Fitting a nanobody to the helices of a UVR domain

How does a binder grip a helical surface where greasy side chains sit right beside charged ones? That is the problem posed by this site on a UVR domain-containing protein from Sphingobacteriaceae. Every structure here is a model, and every statement about binding is a prediction drawn from it, with nothing measured.

The target sequence is: MNKKRNKQTLGLISRDGFFQPVSTLSVAGLEYASKSKAELREILEEKVKNEQYEDCALIRDELIKRS

The starting nanobody is: QVQLVESGGGVVQPGRSLRLSCAASGFDINLYLMGWYRQAPGKQRELVARIFLLNVSTNYADSVKGRFTISRDNSKNTMYLQMNSLKPEDTAVYYCAALSFSPTGESKTYWGQGTQVTVSS

The two are predicted to dock like this:
Amino acid sequence: MNKKRNKQTLGLISRDGFFQPVSTLSVAGLEYASKSKAELREILEEKVKNEQYEDCALIRDELIKRS
Amino acid sequence: QVQLVESGGGVVQPGRSLRLSCAASGFDINLYLMGWYRQAPGKQRELVARIFLLNVSTNYADSVKGRFTISRDNSKNTMYLQMNSLKPEDTAVYYCAALSFSPTGESKTYWGQGTQVTVSS
């Protein structure tokens, strides 16, 4: 992807096309910000199964942004 | 204070239906991992069904697939379990549960007091 820094377009687009500006990104949640909604659902199910709840909170927060 | 109150249990004949309700207070059920568990005498509590936050997914135990349906009504802050084609092996105390997620990785499961379902001829 060509990285052009423009204040009007600076942000991240997820695999399924959800855009969010830099102001809504966090370092902890960056991995999930790039994922599609379907991928987030699958990862959430796996994290719950494995009792990895810190990631569940990050995934929840990402899903809230897209809802 | 988080509270969960189950209702709708009772004694029914095999093949009949029941609908369980779990009224929640102190939090928004749409933002929590919600579930139904059951425990028969002398057995471990087992997952029956769960519904993920924001309706992103549902899971069912193999023994209830096709017969039970989990749902929620966000306007009433209430979760439901529709139980069709009930069998004697479904006899148990049913519990609703809510799992919170914390940004620090801490989580807590909140439980209701349970409602008895008895399926016998």

Numbering runs sequentially along each chain, with no antibody scheme. At the start, the binder's CDR1 touches target V48 and I64. CDR2 spans target R41, L44, E45, V48, R60, L63 and I64, while CDR3 meets Y53, C56, A57 and R60. We compare each variant with the baseline, the best design so far, and edits always refer to the binder.

We begin in CDR2 with R50→M and V56→Y, and the variant ranks lower. In the baseline, R50 grazes target V48 and V56 rests against target R41. The edited binder cannot be placed reliably, so we cannot divide the blame, and neither edit stays.

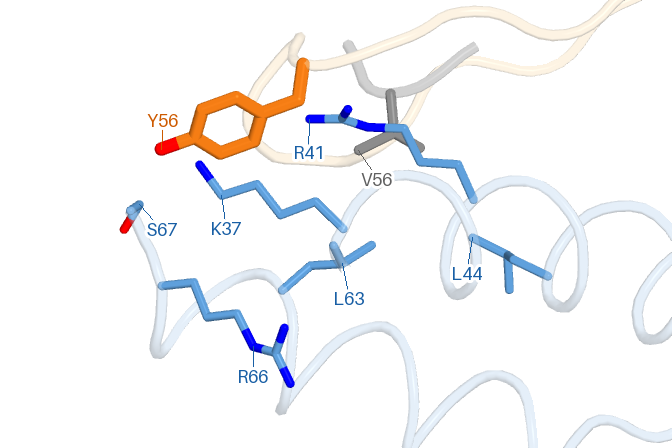
V56→Y is shown with the old side chain gray, the new one orange, and target residues, including R41, L44 and L63, blue. The close-ups each come from a single predicted structure, whose polar contacts are dashed; some don't hold up in repeat predictions, and the text doesn't count them.

With S107→I in CDR3, computed binding goes down. The serine lies against target Y53. A larger, branched side chain may crowd that ring, but the modelled complex is too uncertain to tell. Serine remains.

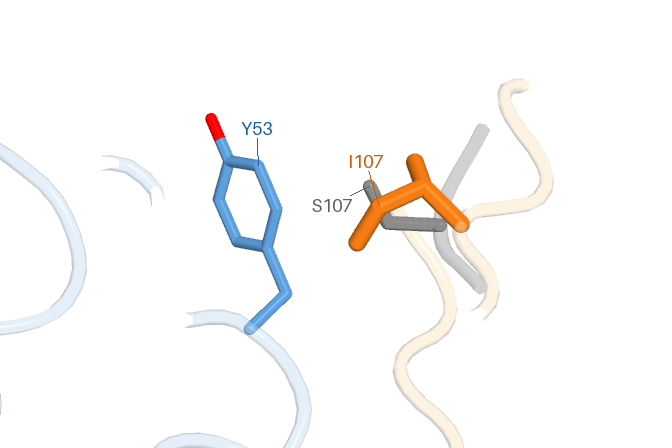
S107→I is shown beside target Y53.

Together, F52→L in CDR2 and F101→L in CDR3 are expected to enhance affinity. L52 keeps the contacts with target L44, E45 and V48. L101 still meets target Y53, C56 and A57, but loses its packing and backbone hydrogen bond with R60. Binder L31 now bonds to that arginine through the backbone, while R50 and V56 settle against target V48 and L44, respectively. Smaller side chains may let the loops seat better, and both enter the baseline.

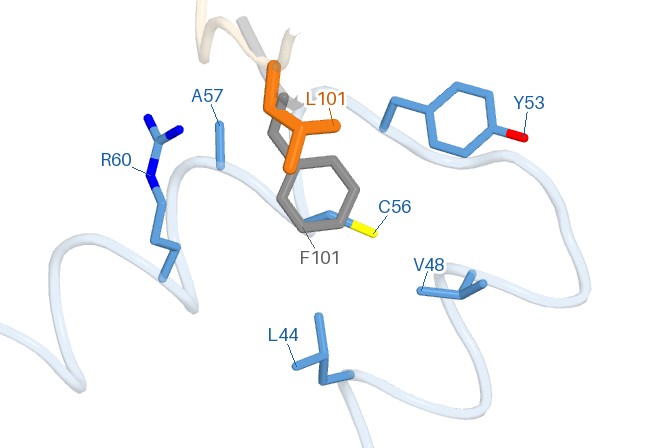
F101→L is shown with target residues including Y53, C56, A57 and R60.

L33→I in CDR1 is predicted to be helpful. Both isomers contact target V48, and the backbone hydrogen bond between binder L31 and target R60 disappears, so the contacts do not explain the gain. We carry I33 forward.

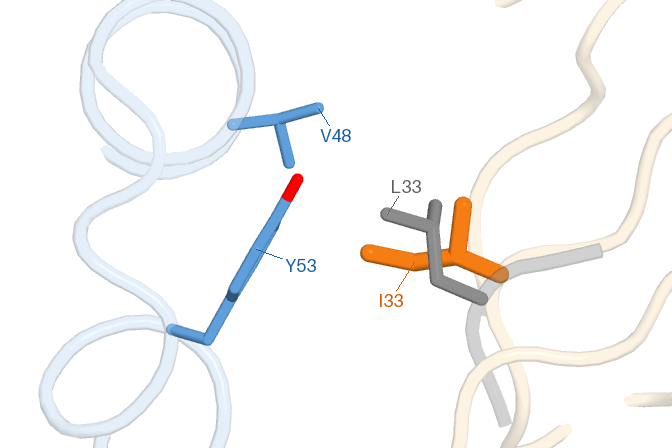
L33→I is shown near target V48 and Y53.

Pair L99→W with S102→Y in CDR3, and computed binding goes down sharply. Beforehand, L99 leans on target Y53, and S102 skims target Y53, E54 and A57. Afterwards, no dependable binding arrangement emerges. The added rings may be too bulky, though either could be responsible, and both are dropped.

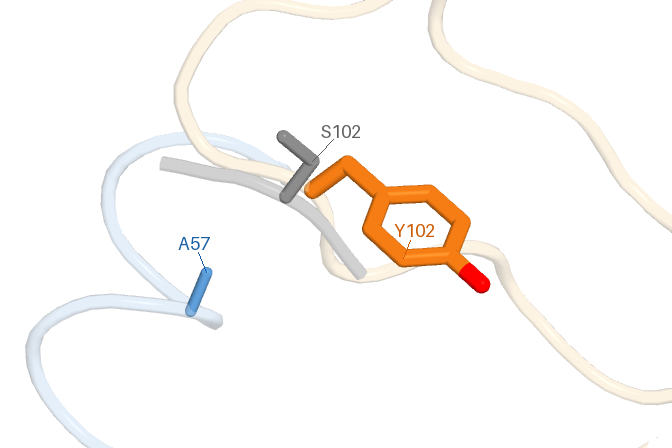
S102→Y is shown beside target A57.

N55→Y in CDR2 with S102→K in CDR3 is expected to reduce affinity. N55 makes a backbone hydrogen bond to target R41, whereas tyrosine finds no lasting partner. K102 brushes the same residues as the serine did. That points toward position 55 without isolating it, and the baseline stands.

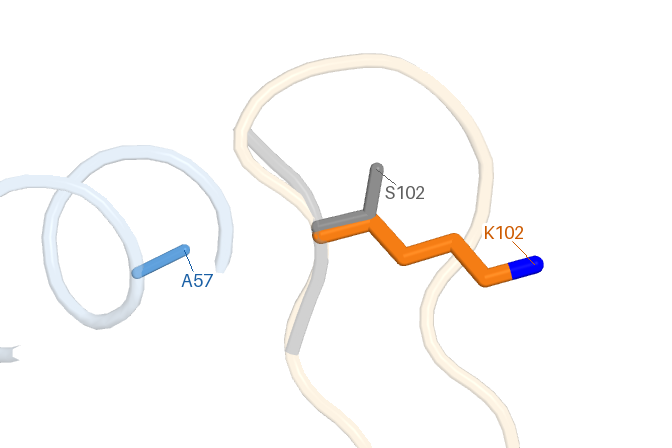
S102→K is shown beside target A57.

The CDR3 pair P103→A and G105→L is predicted to be harmless, ranking about level with the baseline. Alanine keeps the proline's contact with target L58 but gives up A57, and position 105 loses its faint touch on target E54. These contacts seem to have some slack, but with no gain, neither edit is kept.

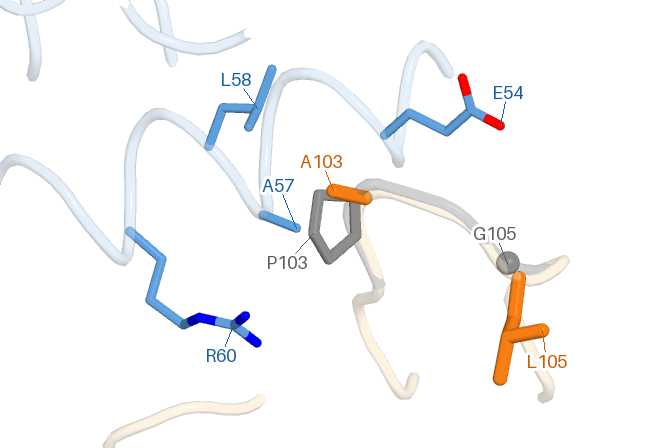
P103→A and G105→L are shown with target E54, A57, L58 and R60.

L53→W in CDR2 ranks far lower. The leucine sits against target L44 and R60, and with tryptophan the binder has no trustworthy placement. The large indole probably needs more room than this spot offers, so we discard it.

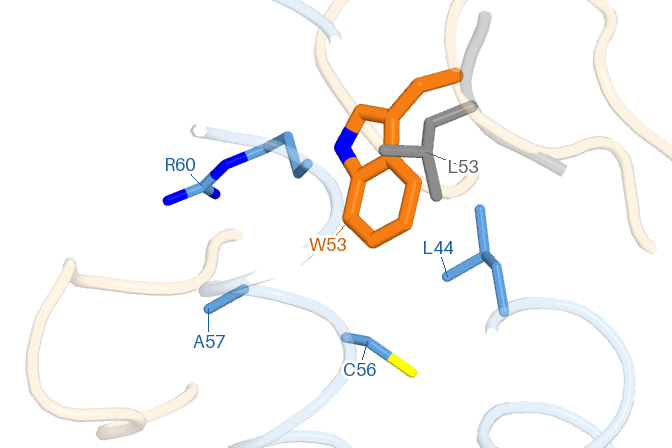
L53→W is shown with target L44, C56, A57 and R60.

L101→F restores the starting residue in CDR3, and computed binding goes down. The ring covers target Y53, C56 and A57 and adds packing against R60, but the baseline's backbone hydrogen bond from this position to R60 is lost. Binder P103 also parts from target L58. The extra bulk may shift the loop, and leucine stays.

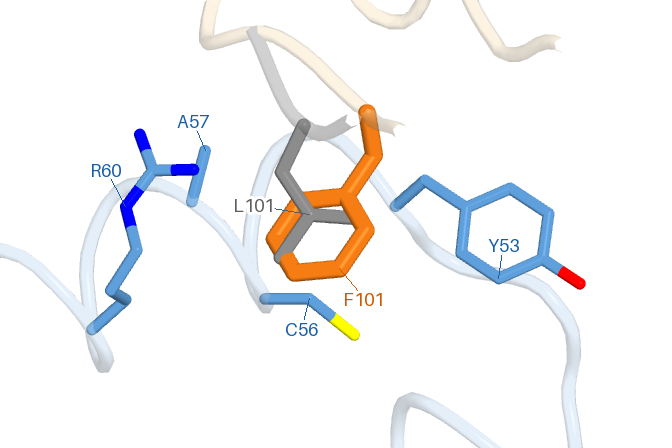
L101→F is shown with target Y53, C56, A57 and R60.

In CDR1, L31→Q is predicted to be harmful. Either side chain reaches target I64, but a polar amide is presumably a poorer partner for that hydrocarbon surface. We keep leucine.

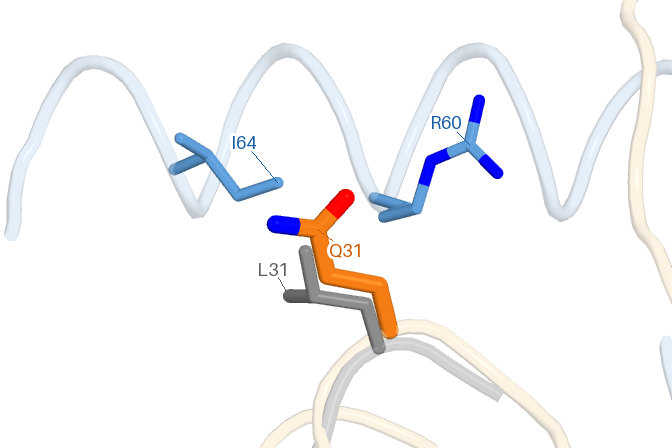
L31→Q is shown near target R60 and I64.

L54→K in CDR2 is expected to reduce affinity greatly. Leucine rests on target L63, while lysine holds no consistent contact. Binder L31 also leaves target I64, although it regains its backbone bond to R60. A charge seems ill suited to this hydrophobic patch, and the edit is rejected.

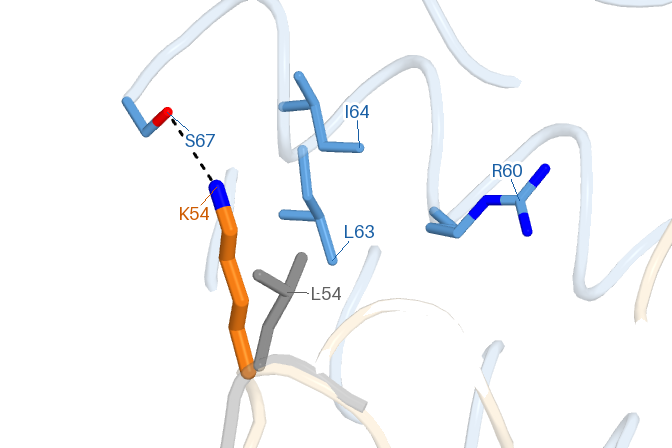
L54→K is shown with target R60, L63, I64 and S67.

Computed binding goes down steeply with V56→K, also in CDR2. Valine nestles against target R41 and L44 and makes a backbone hydrogen bond to R41. Lysine keeps none of this, and its neighbours N55 and S57 lose their hold on target R41 and E45, respectively. Lost packing and repulsion from the arginine may together dislodge this stretch. Valine stays.

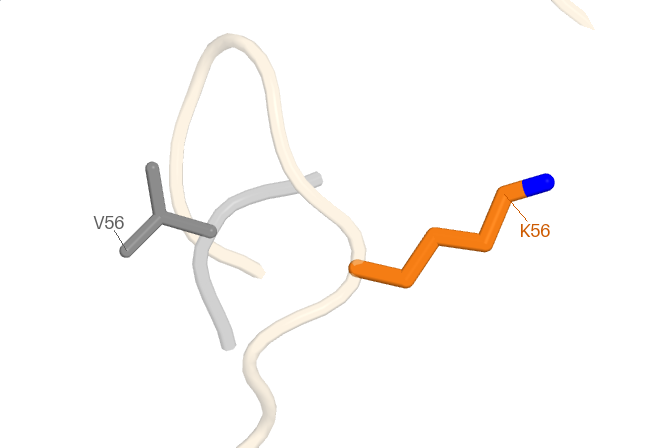
V56→K is shown with the old binder laid onto the new pose and no target residue close enough to draw.

With L53→P in CDR2, computed binding goes up. Proline gives up target L44 but stays against R60. Meanwhile, binder L31 gains packing and a backbone hydrogen bond with R60, and binder L54 reaches target I64. Recall the tryptophan here: a compact residue that restrains the backbone may position its neighbours better. Proline joins the baseline.

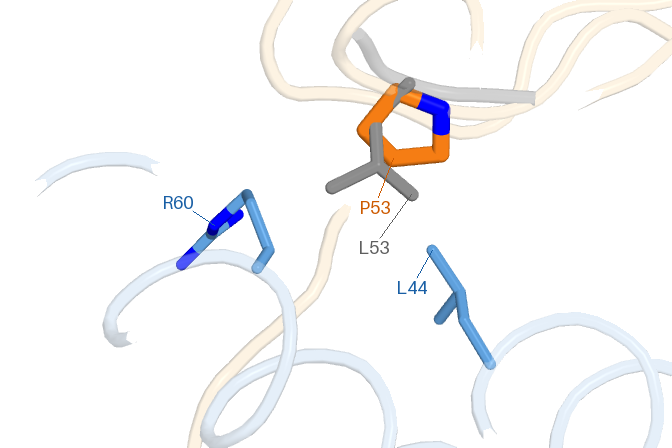
L53→P is shown near target L44 and R60.

L52→F returns the starting ring to CDR2 and ranks far lower. It touches the same target residues, L44, E45 and V48, yet binder I33 loses target Y53 and binder V56 loses target L44. The ring may prop the surrounding surfaces apart, and we retain leucine.

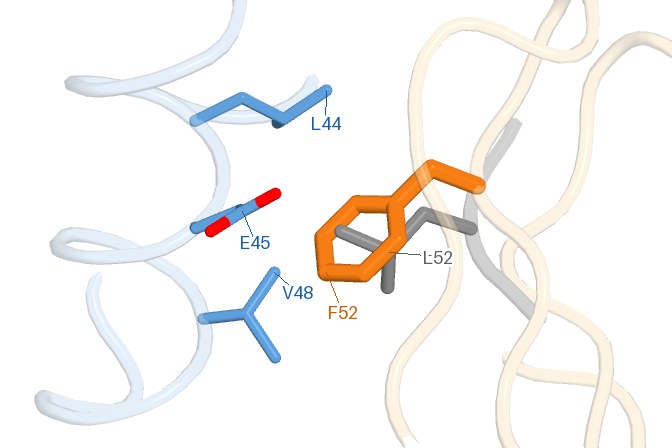
L52→F is shown with target L44, E45 and V48.

L101→Y in CDR3 is expected to reduce affinity. Like phenylalanine, tyrosine keeps target Y53, C56 and A57 and trades the backbone bond to R60 for packing. Binder P53 shifts from target R60 to L44, and binder S107 loses target Y53. Again a ring seems to disturb its neighbours, and the baseline is unchanged.

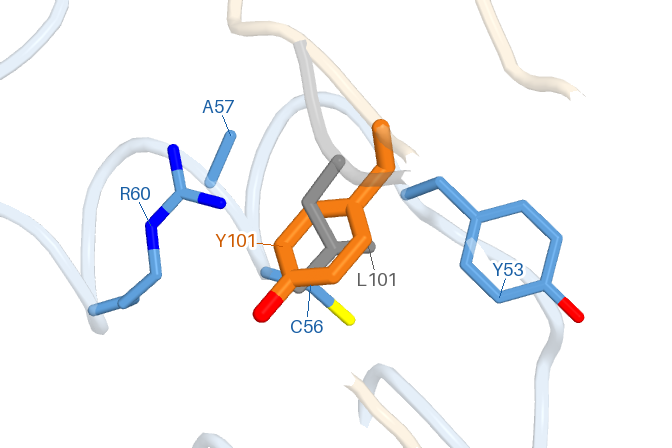
L101→Y is shown with target Y53, C56, A57 and R60.

S57→I in CDR2 is predicted to be harmful. Serine sits against target E45 and hydrogen bonds to it, while isoleucine, with no hydroxyl, only grazes it. Binder V56 also loses its backbone bond to target R41 and its contact with L44. The serine probably helps anchor the loop, and it stays.

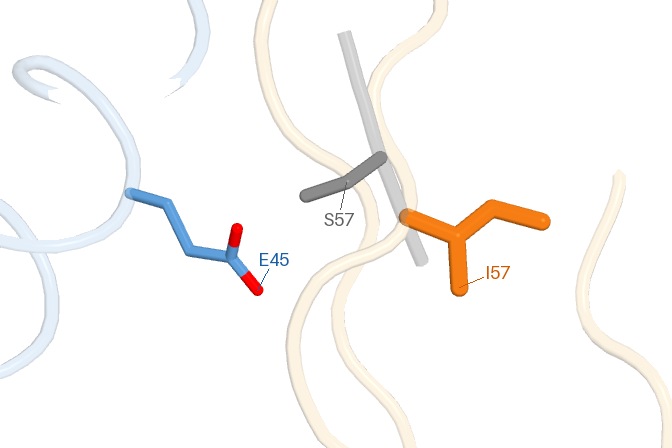
S57→I is shown beside target E45.

The best design overall carries L33→I, F52→L, L53→P and F101→L. It ranks far higher than the start, and its interface is modelled with confidence.

Its sequence is: QVQLVESGGGVVQPGRSLRLSCAASGFDINLYIMGWYRQAPGKQRELVARILPLNVSTNYADSVKGRFTISRDNSKNTMYLQMNSLKPEDTAVYYCAALSLSPTGESKTYWGQGTQVTVSS

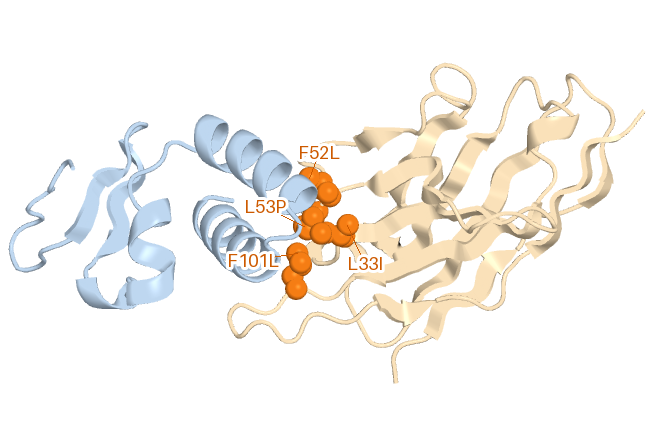
The whole final complex is shown with the target pale blue, the binder pale orange, and side chains that differ from the start as orange spheres.

So what does this target want? The predictions favor moderately sized aliphatic side chains on its hydrophobic patches: binder L31 on target I64, I33 on V48 and Y53, L52 on L44 and V48, L54 on L63 and I64, and L101 on Y53, C56 and A57. They also favor a compact proline at binder position 53.

The charged residues are met largely by neutral partners. Target R60 takes backbone hydrogen bonds from binder L31 and L101, target R41 takes them from N55 and V56, and target E45 pairs with the small, polar S57. The predictions argue against aromatic rings at binder positions 52, 53 and 101, lysine at 54 and 56, glutamine at 31, and isoleucine at 57 and 107. They favor side chains that fit their own patch while leaving their neighbours in contact.